# Fitting a nanobody to a bacterial immunity protein

The surface this nanobody covers is a patchwork of helices and loops, where hydrophobic side chains lie among charged ones. It belongs to the target, a contact-dependent growth inhibition system immunity protein from Actinomycetes.

Target sequence: MTAAPDPRRSVEQLTRSHWPDPPPGATRLVTVAHALRRRPVGELTVEQLRLLIGQRIDLPHLLPLALRVLRADPLAEGDLYPGDLLAAVLRCTAEDWSGCPGAEAEVRELARTSGIRP

Starting nanobody: QVQLVESGGGLVQAGGSLRLSCAASGSTISGFPMGWYRQAPGKQRDFLAVIVTGGFTIYADSVKGRFTISRDNAKNTAYLQMNSLKVEDTAVYYCAAINTADGDKQYWGQGTQVTVSS

Backbone model:
Amino acid sequence: MTAAPDPRRSVEQLTRSHWPDPPPGATRLVTVAHALRRRPVGELTVEQLRLLIGQRIDLPHLLPLALRVLRADPLAEGDLYPGDLLAAVLRCTAEDWSGCPGAEAEVRELARTSGIRP
Amino acid sequence: QVQLVESGGGLVQAGGSLRLSCAASGSTISGFPMGWYRQAPGKQRDFLAVIVTGGFTIYADSVKGRFTISRDNAKNTAYLQMNSLKVEDTAVYYCAAINTADGDKQYWGQGTQVTVSS
């Protein structure tokens, strides 16, 4: 059994992938995503998880964190609408799930039991 | 840019029904979460329903079972079917589209008044 990731580490540290600073004139989304990659993952809010997952950033580390949130509250709300985190996770493709065995099945079950219909 | 125009509001007796429409132009809505909100005088805007990519729907508890959100991508239009209306449903109703591909930019209609009389 492997130890859980240190929640004090950032996406940048966990992936060993350093992004250069955003260029001048970068959109708000790009600027925020760069900043959030340096934030400890244990400090990410529901909205910050929704944003990063929506941009397909570091899904192997962030999908497990999102699943923990969704197990407690499948309708957890970021800034957009109730369930917007779950909606962002449900948009993941087969390639996105490949680093997270069993995650797709769990997410689909959470959606089903929360009354969200296809 | 997306422009949204709500229609179908009006005066209705309690227990009655209305169907609101939200016609979109400037871009197709098939890739966007589409939502309905309402705002009574002096209150904050309340979430009612959202339909996301893939067709999943989420409702506020206050309207679940009475309201149905849908979309017709061929007509580039979202709908809110409102049944069993109550005086408490009196508000201005707003349609929203959320472009998750463009910084989660939100587009709002002008609103349509719904007045439920006892």
């Amino acid at each position: 059994m492997t130890a859980a990731p240190d929640p004090r580490r950032s996406v940048e540290q966990l992936t060993r992938s350093h992004w250069p600073d955003p260029p001048p004139g970068a959109t708000r989304l790009v600027t925020v995503a760069h900043a959030l990659r340096r934030r400890p993952v244990g400090e990410l809010t529901v909205e910050q998880l929704r944003l990063l997952i929506g941009q397909r950033i570091d899904l192997p580390h962030l999908l497990p964190l999102a699943l923990r949130v969704l197990r407690a509250d499948p309708l957890a709300e970021g800034d957009l609408y109730p369930g917007d985190l779950l909606a962002a996770v449900l948009r993941c493709t087969a390639e996105d799930w490949s680093g997270c065995p069993g995650a797709e099945a769990e997410v689909r079950e959470l959606a089903r039991t929360s009354g969200i219909r296809p | 840019q997306v422009q949204l125009v709500e229609s179908g509001g009006g005066l209705v007796q309690a227990g009655g029904s209305l169907r609101l429409s939200c016609a979109a132009s400037g871009s197709t809505i098939s890739g966007f979460p589409m939502g309905w909100y309402r705002q009574a005088p002096g209150k904050q805007r309340d979430f009612l329903a959202v339909i996301v990519t893939g067709g999943f729907t989420i409702y506020a508890d206050s309207v679940k079972g009475r309201f149905t959100i849908s979309r017709d991508n061929a007509k580039n239009t979202a709908y809110l079917q409102m049944n069993s209306l109550k005086v408490e449903d009196t508000a201005v109703y707003y349609c929203a589209a959320i472009n998750t591909a463009d910084g989660d930019k939100q587009y709002w209609g002008q609103g349509t008044q719904v007045t439920v009389s006892s």

Nothing here is measured: every structure and effect is a prediction. Residues are numbered sequentially along each chain, without an antibody numbering scheme. Each design is compared with the reference, the best design so far. The first reference is the starting nanobody, which cannot be placed reliably on the target.

## 1. V50H/D104N

Introduced into this binder, V50H/D104N is a predicted setback for binding. Histidine replaces a small hydrophobic residue in the binding loop CDR2, while CDR3 loses a negative charge. Neither design has a dependable orientation, so contacts cannot assign the blame.

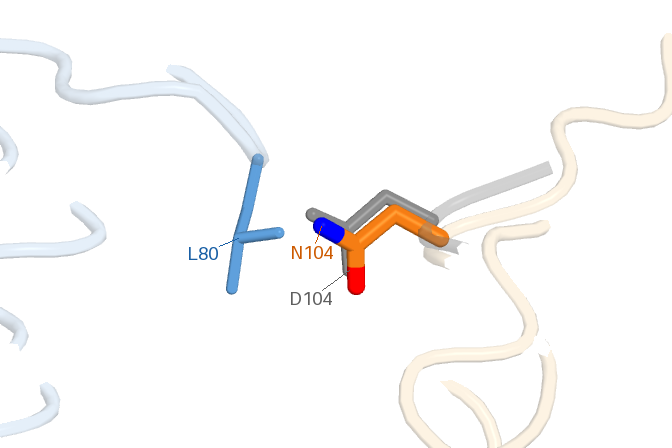
D104N near target Leu80, with the old binder laid onto the new pose (old side chain gray, new one orange, target residues blue). Only one of the repeated predictions is pictured each time, with dashes for its possible hydrogen bonds; the text follows the consensus of the predictions, so the two can differ.

## 2. G55A/I58K

When it comes to G55A/I58K, predicted binding gets worse. CDR2 gives up a flexible glycine and trades isoleucine for a positive charge. The complex remains uncertain, and the two effects cannot be separated.

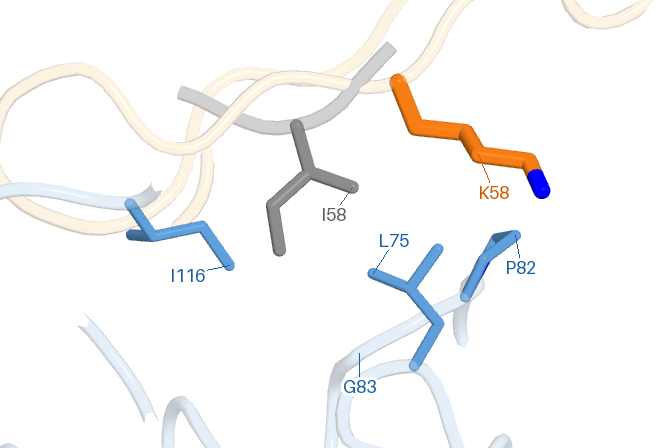
I58K with target Leu75, Pro82, Gly83 and Ile116.

## 3. P33F

In the P33F variant, the modelled bond with the target is weaker than in the reference. An aromatic ring replaces proline in CDR1, but no trustworthy contacts emerge to explain the decline.

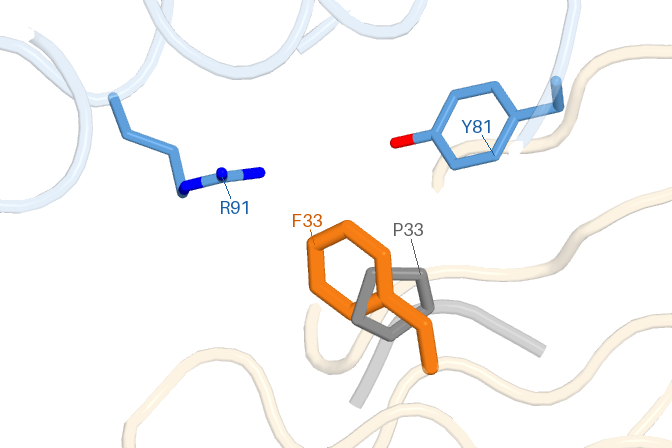
P33F with target Tyr81 and Arg91.

## 4. I58M

If I58M is made, binding is expected to be poorer. Methionine keeps this CDR2 position hydrophobic but is unbranched and more flexible. Shape may therefore matter, although no reliable structure supports that inference.

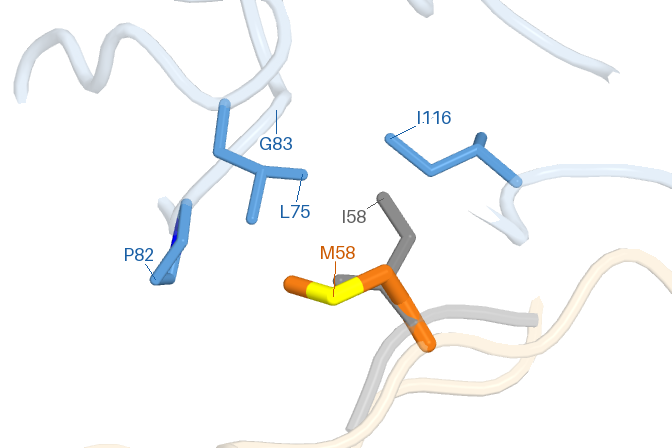
I58M with target Leu75, Pro82, Gly83 and Ile116.

## 5. V50P/F56V

In computed binding, the V50P/F56V variant is impaired. Within CDR2, proline removes a backbone hydrogen bond donor and valine replaces a broad aromatic ring. Either could be costly, and the binder's placement stays unresolved.

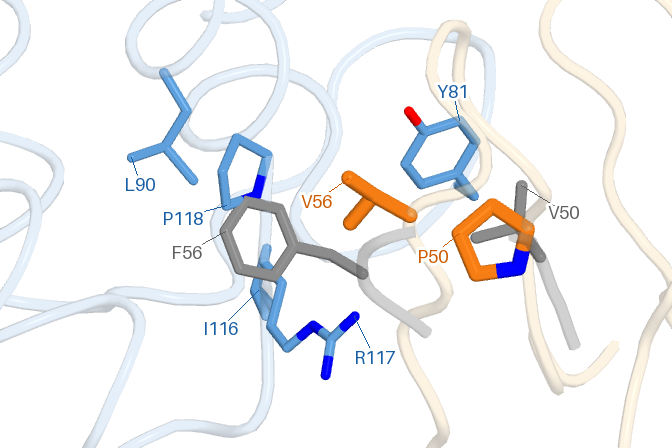
V50P/F56V with target Tyr81, Leu90, Ile116, Arg117 and Pro118.

## 6. V52I/T57I

According to the prediction, the V52I/T57I variant binds about as well as the reference. Both mutations make CDR2 more hydrophobic without settling the binder on the target, and neither is kept.

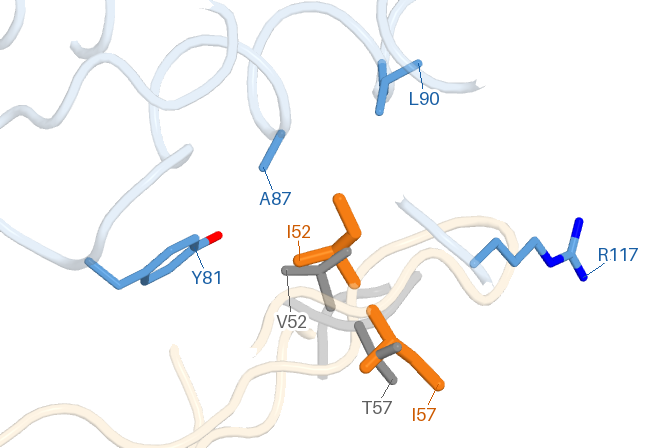
V52I/T57I with target Tyr81, Ala87, Leu90 and Arg117.

## 7. V50K

Introduced alone, V50K is a setback for predicted binding. A long, charged side chain appears to be a poor substitute for the compact valine of CDR2, though the modelled complex is too uncertain to show why.

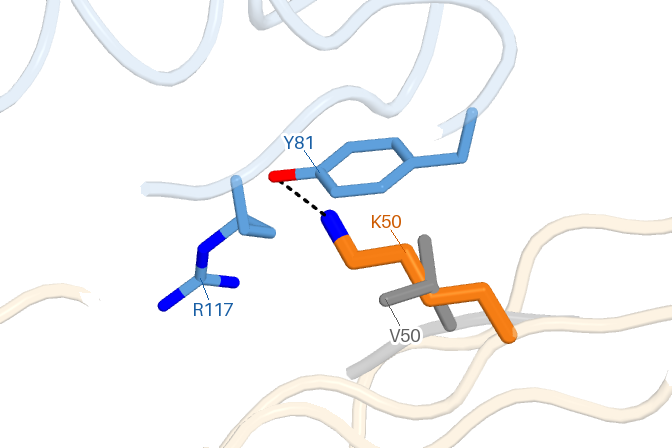
V50K with target Tyr81 and Arg117.

## 8. P33D

With P33D, predicted binding gets far better, and the nanobody takes up a well-defined position. Its new Asp33 in CDR1 forms a salt bridge with target Arg91 and lies against target Tyr81, to which it also hydrogen bonds.

A carboxylate can both pair with arginine and accept a hydrogen bond from tyrosine. Proline and phenylalanine side chains offer neither interaction, which plausibly explains why aspartate anchors the binder where they do not. P33D becomes the reference.

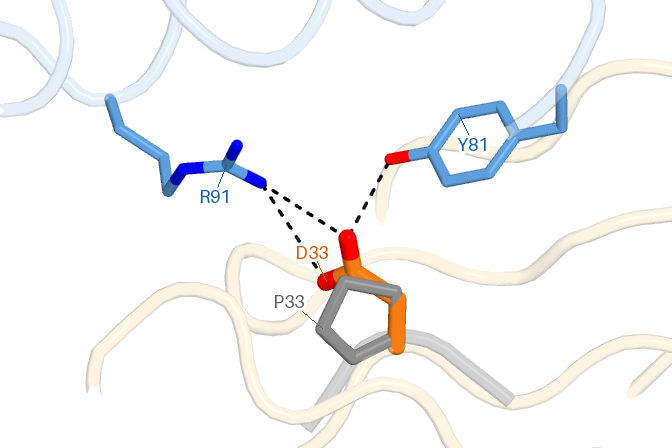
P33D with target Tyr81 and Arg91.

## 9. D33F/G55I

In the D33F/G55I variant, the computed association is far weaker than in the reference, and the defined orientation disappears. Phenylalanine cannot reproduce the polar links to target Tyr81 and Arg91. That is the likely cause, although added bulk at binder Gly55, previously just grazing target Arg117 and Pro118, may contribute.

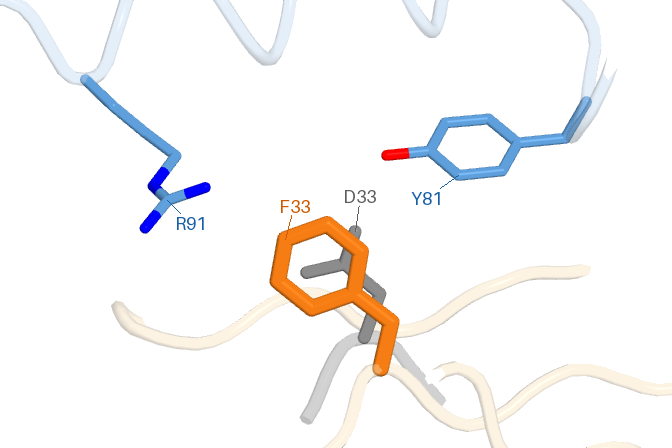
D33F with target Tyr81 and Arg91.

## 10. G55H

If G55H is made, binding is expected to be comparable. Histidine, like glycine, only brushes target Arg117 and Pro118. This CDR2 position seems to sit at the rim, with room for a ring but little to gain from one. The reference stands.

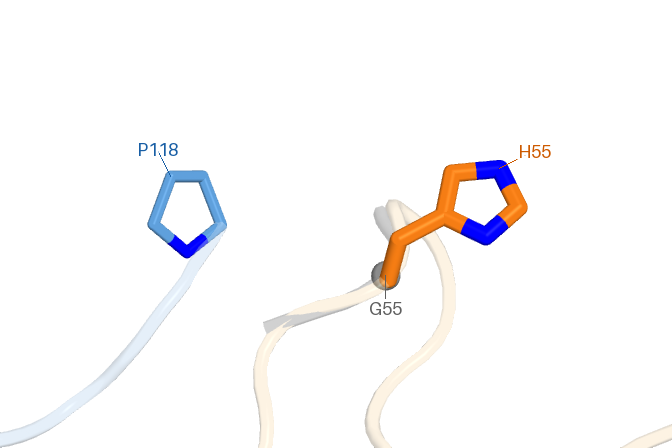
G55H with target Pro118.

## 11. T53D/D104W

In modelled binding, the T53D/D104W variant is essentially unchanged. Binder position 53 in CDR2 stays at the fringe of target Arg91, forming no salt bridge despite its new charge.

In the reference, binder Asp104 pairs with target Arg50 and rests on Leu80, but lies near the like charge of Glu47. Tryptophan instead contacts target Arg28, Leu29, Val32 and Leu51 and hydrogen bonds to Glu47, while the backbone of binder Ala101 gains a hydrogen bond to target Gln55. Gains and losses may cancel, and neither mutation is kept.

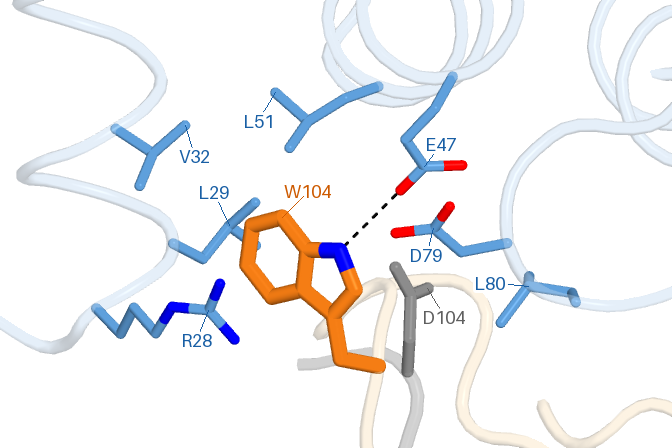
D104W with target Arg28, Leu29, Val32, Glu47, Leu51, Asp79 and Leu80.

## 12. V50F

The V50F variant is predicted to bind worse than the reference. Both side chains lean against target Tyr81, so the contacts alone do not explain the loss. Together with V50K, the result suggests that this position suits a small hydrophobic residue.

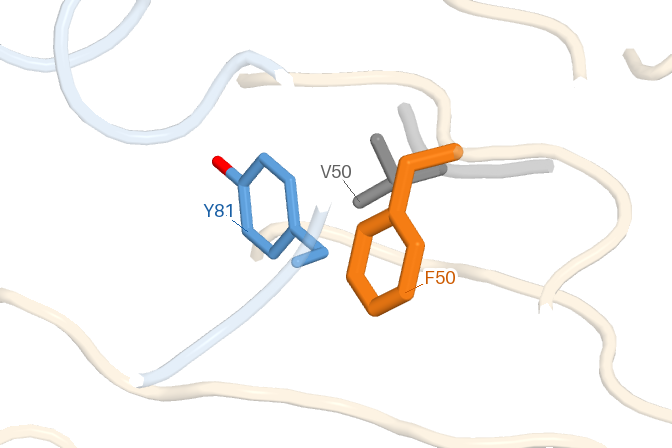
V50F with target Tyr81.

## 13. I58L

Introduced into the reference, I58L is a predicted setback for binding. Isoleucine fits against target Gly83 and Ile116, whereas leucine retains only Ile116. Moving the branch point apparently spoils the fit, consistent with the earlier result for methionine.

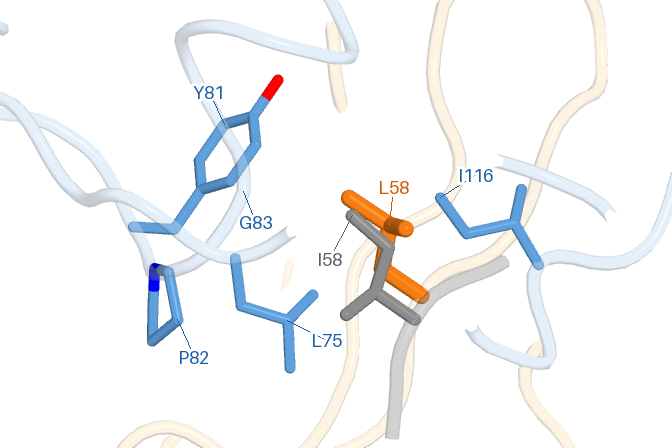
I58L with target Leu75, Tyr81, Pro82, Gly83 and Ile116.

## 14. D33N

When it comes to D33N, computed binding gets far worse, and the binder can no longer be placed with confidence. Asparagine is close to aspartate in size and can still hydrogen bond, but it is neutral. This single mutation points to the negative charge, and its pairing with target Arg91, as central to the anchor.

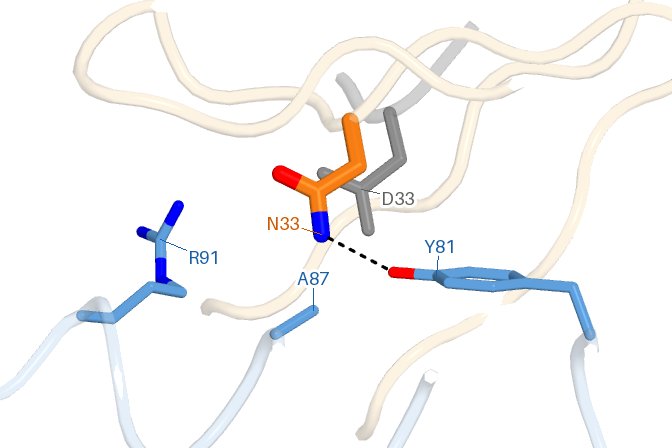
D33N with target Tyr81, Ala87 and Arg91.

## 15. D104Y

In the D104Y variant, predicted binding is about as strong as in the reference. Tyrosine lies against target Leu29 and Leu51 and removes the like charge near Glu47, but gives up the Arg50 salt bridge and Leu80 contact. The trade appears even, and the mutation is not kept.

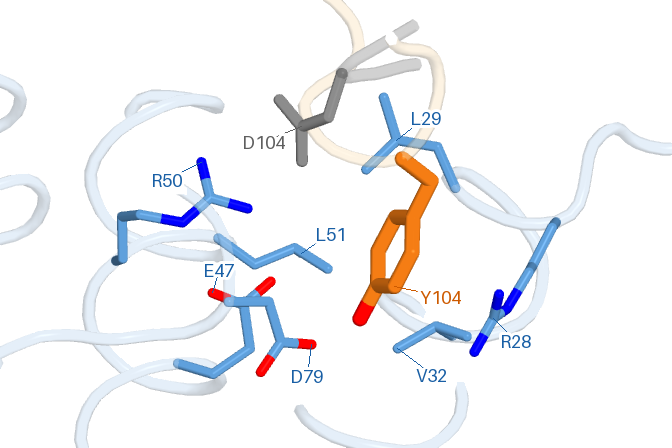
D104Y with target Arg28, Leu29, Val32, Glu47, Arg50, Leu51 and Asp79.

## 16. D33Y/F56M

If D33Y/F56M is made, binding is expected to be far poorer, and the orientation becomes uncertain again. The binder loses both the charge facing target Arg91 and the ring that covers target Leu90, Ile116 and Pro118. Judging from D33N, the first loss could suffice, so the effect of methionine is unknown.

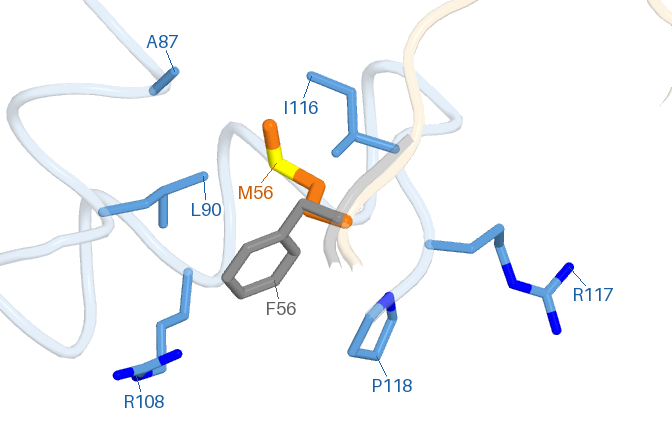
F56M, laid onto the earlier design's pose, with target Ala87, Leu90, Arg108, Ile116, Arg117 and Pro118.

## 17. G55D/I98F

In predicted binding, the G55D/I98F variant is about unchanged. Binder position 55 still only skims target Arg117 and Pro118, and phenylalanine in CDR3 meets target Leu80 and Tyr81 as isoleucine does. Binder Asp104 gains a salt bridge to target Arg28 but loses contact with Leu80. Neither mutation is carried forward.

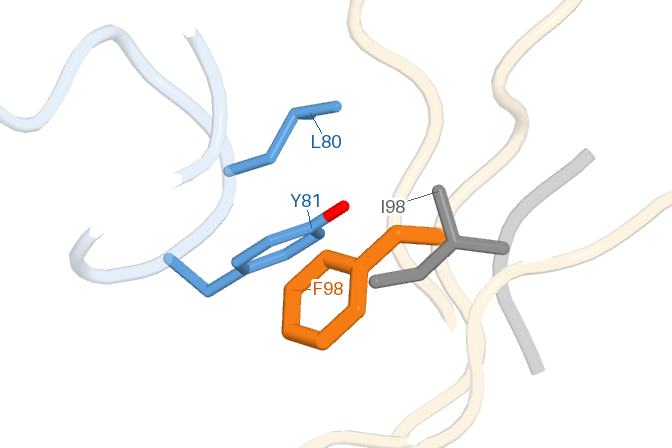
I98F with target Leu80 and Tyr81.

## 18. D104P

According to the prediction, the D104P variant binds better than the reference. Proline makes no persistent target contact, abandoning Arg50 and Leu80 while escaping the like charge of Glu47. Nearby, binder Asp102 now rests against target Thr27 and hydrogen bonds to it and to the backbone of Leu29.

Tyrosine and tryptophan also remove the charge without a net gain, so relief of repulsion seems an incomplete explanation. Proline may restrain CDR3 in a shape that serves its neighbours. P33D/D104P becomes the reference.

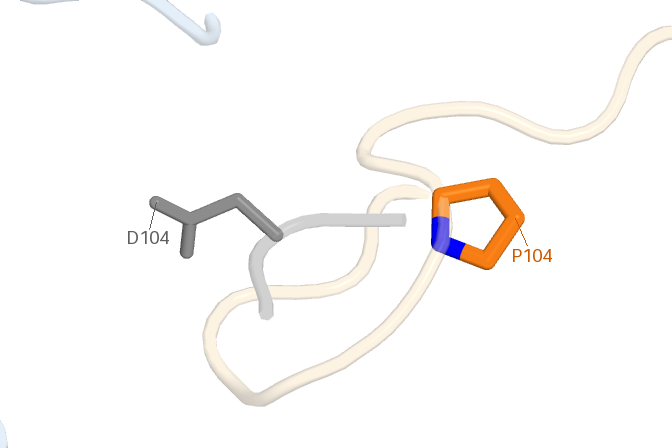
D104P, with the old binder laid onto the new pose and no target residue close enough to draw.

## 19. V52T/Q106K

Introduced together, V52T/Q106K is an improvement for predicted binding. Threonine in CDR2, like valine, makes only glancing contact with target Tyr81, Ala87 and Arg91. In CDR3, glutamine's hydrogen bond to the backbone of target Asp79 gives way to one from lysine to the backbone of Leu80, against which lysine also nestles.

The backbone of binder Thr100 gains a hydrogen bond to target Arg50, while binder Asp102 lets go of target Thr27. The contacts suggest a role for lysine, but neither mutation is tested alone. Both are kept.

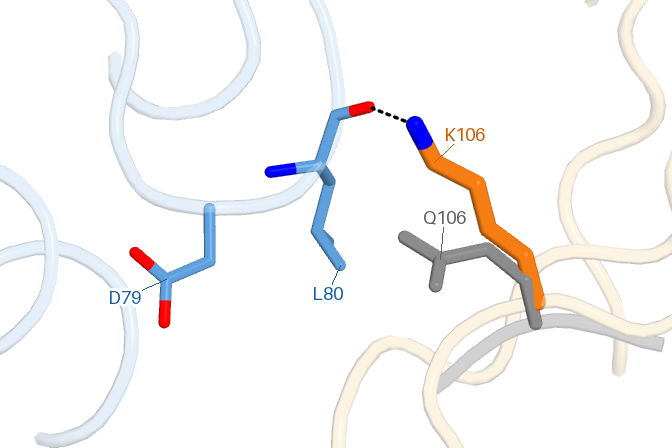
Q106K with target Asp79 and Leu80.

## What the target wants

The best design overall is P33D/V52T/D104P/Q106K, which has a confidently modelled interface and is predicted to bind far better than the start.

Final sequence: QVQLVESGGGLVQAGGSLRLSCAASGSTISGFDMGWYRQAPGKQRDFLAVITTGGFTIYADSVKGRFTISRDNAKNTAYLQMNSLKVEDTAVYYCAAINTADGPKKYWGQGTQVTVSS

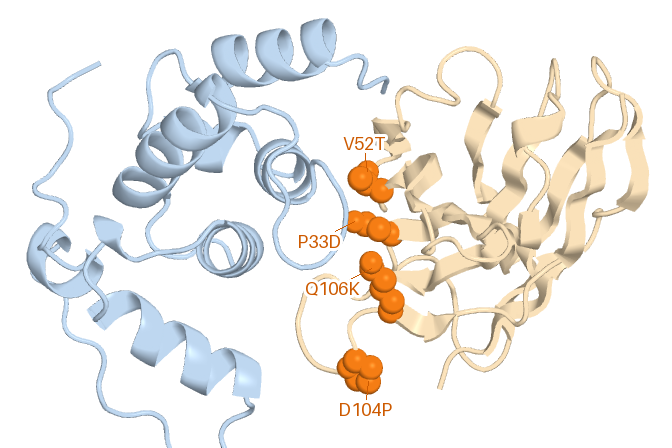
The final complex, with the target pale blue, the binder pale orange and the side chains that differ from the start as orange spheres.

Above all, the predictions favor aspartate at binder position 33, facing target Arg91 and Tyr81. Around that tyrosine they place hydrophobic binder residues: Phe47, compact Val50, branched Ile58 and Ile98. Binder Phe56 covers target Leu90, Ile116 and Pro118, while binder Thr57 pairs backbone to backbone with target Arg117.

Polar contacts complete the modelled interface. Binder Tyr37 and Lys106 hydrogen bond to the backbone of target Leu80, binder Asp102 pairs with target Arg28, and binder Lys105 pairs with target Glu47 and Asp79. Of these, only position 106 is varied, and its lysine is favored in company with Thr52. At binder position 104, proline fares better than aromatic residues that touch more of the target.

The predictions argue against neutralizing binder Asp33, enlarging or charging Val50, and reshaping Ile58. At the rim, positions 53 and 55 tolerate some change but show no gain.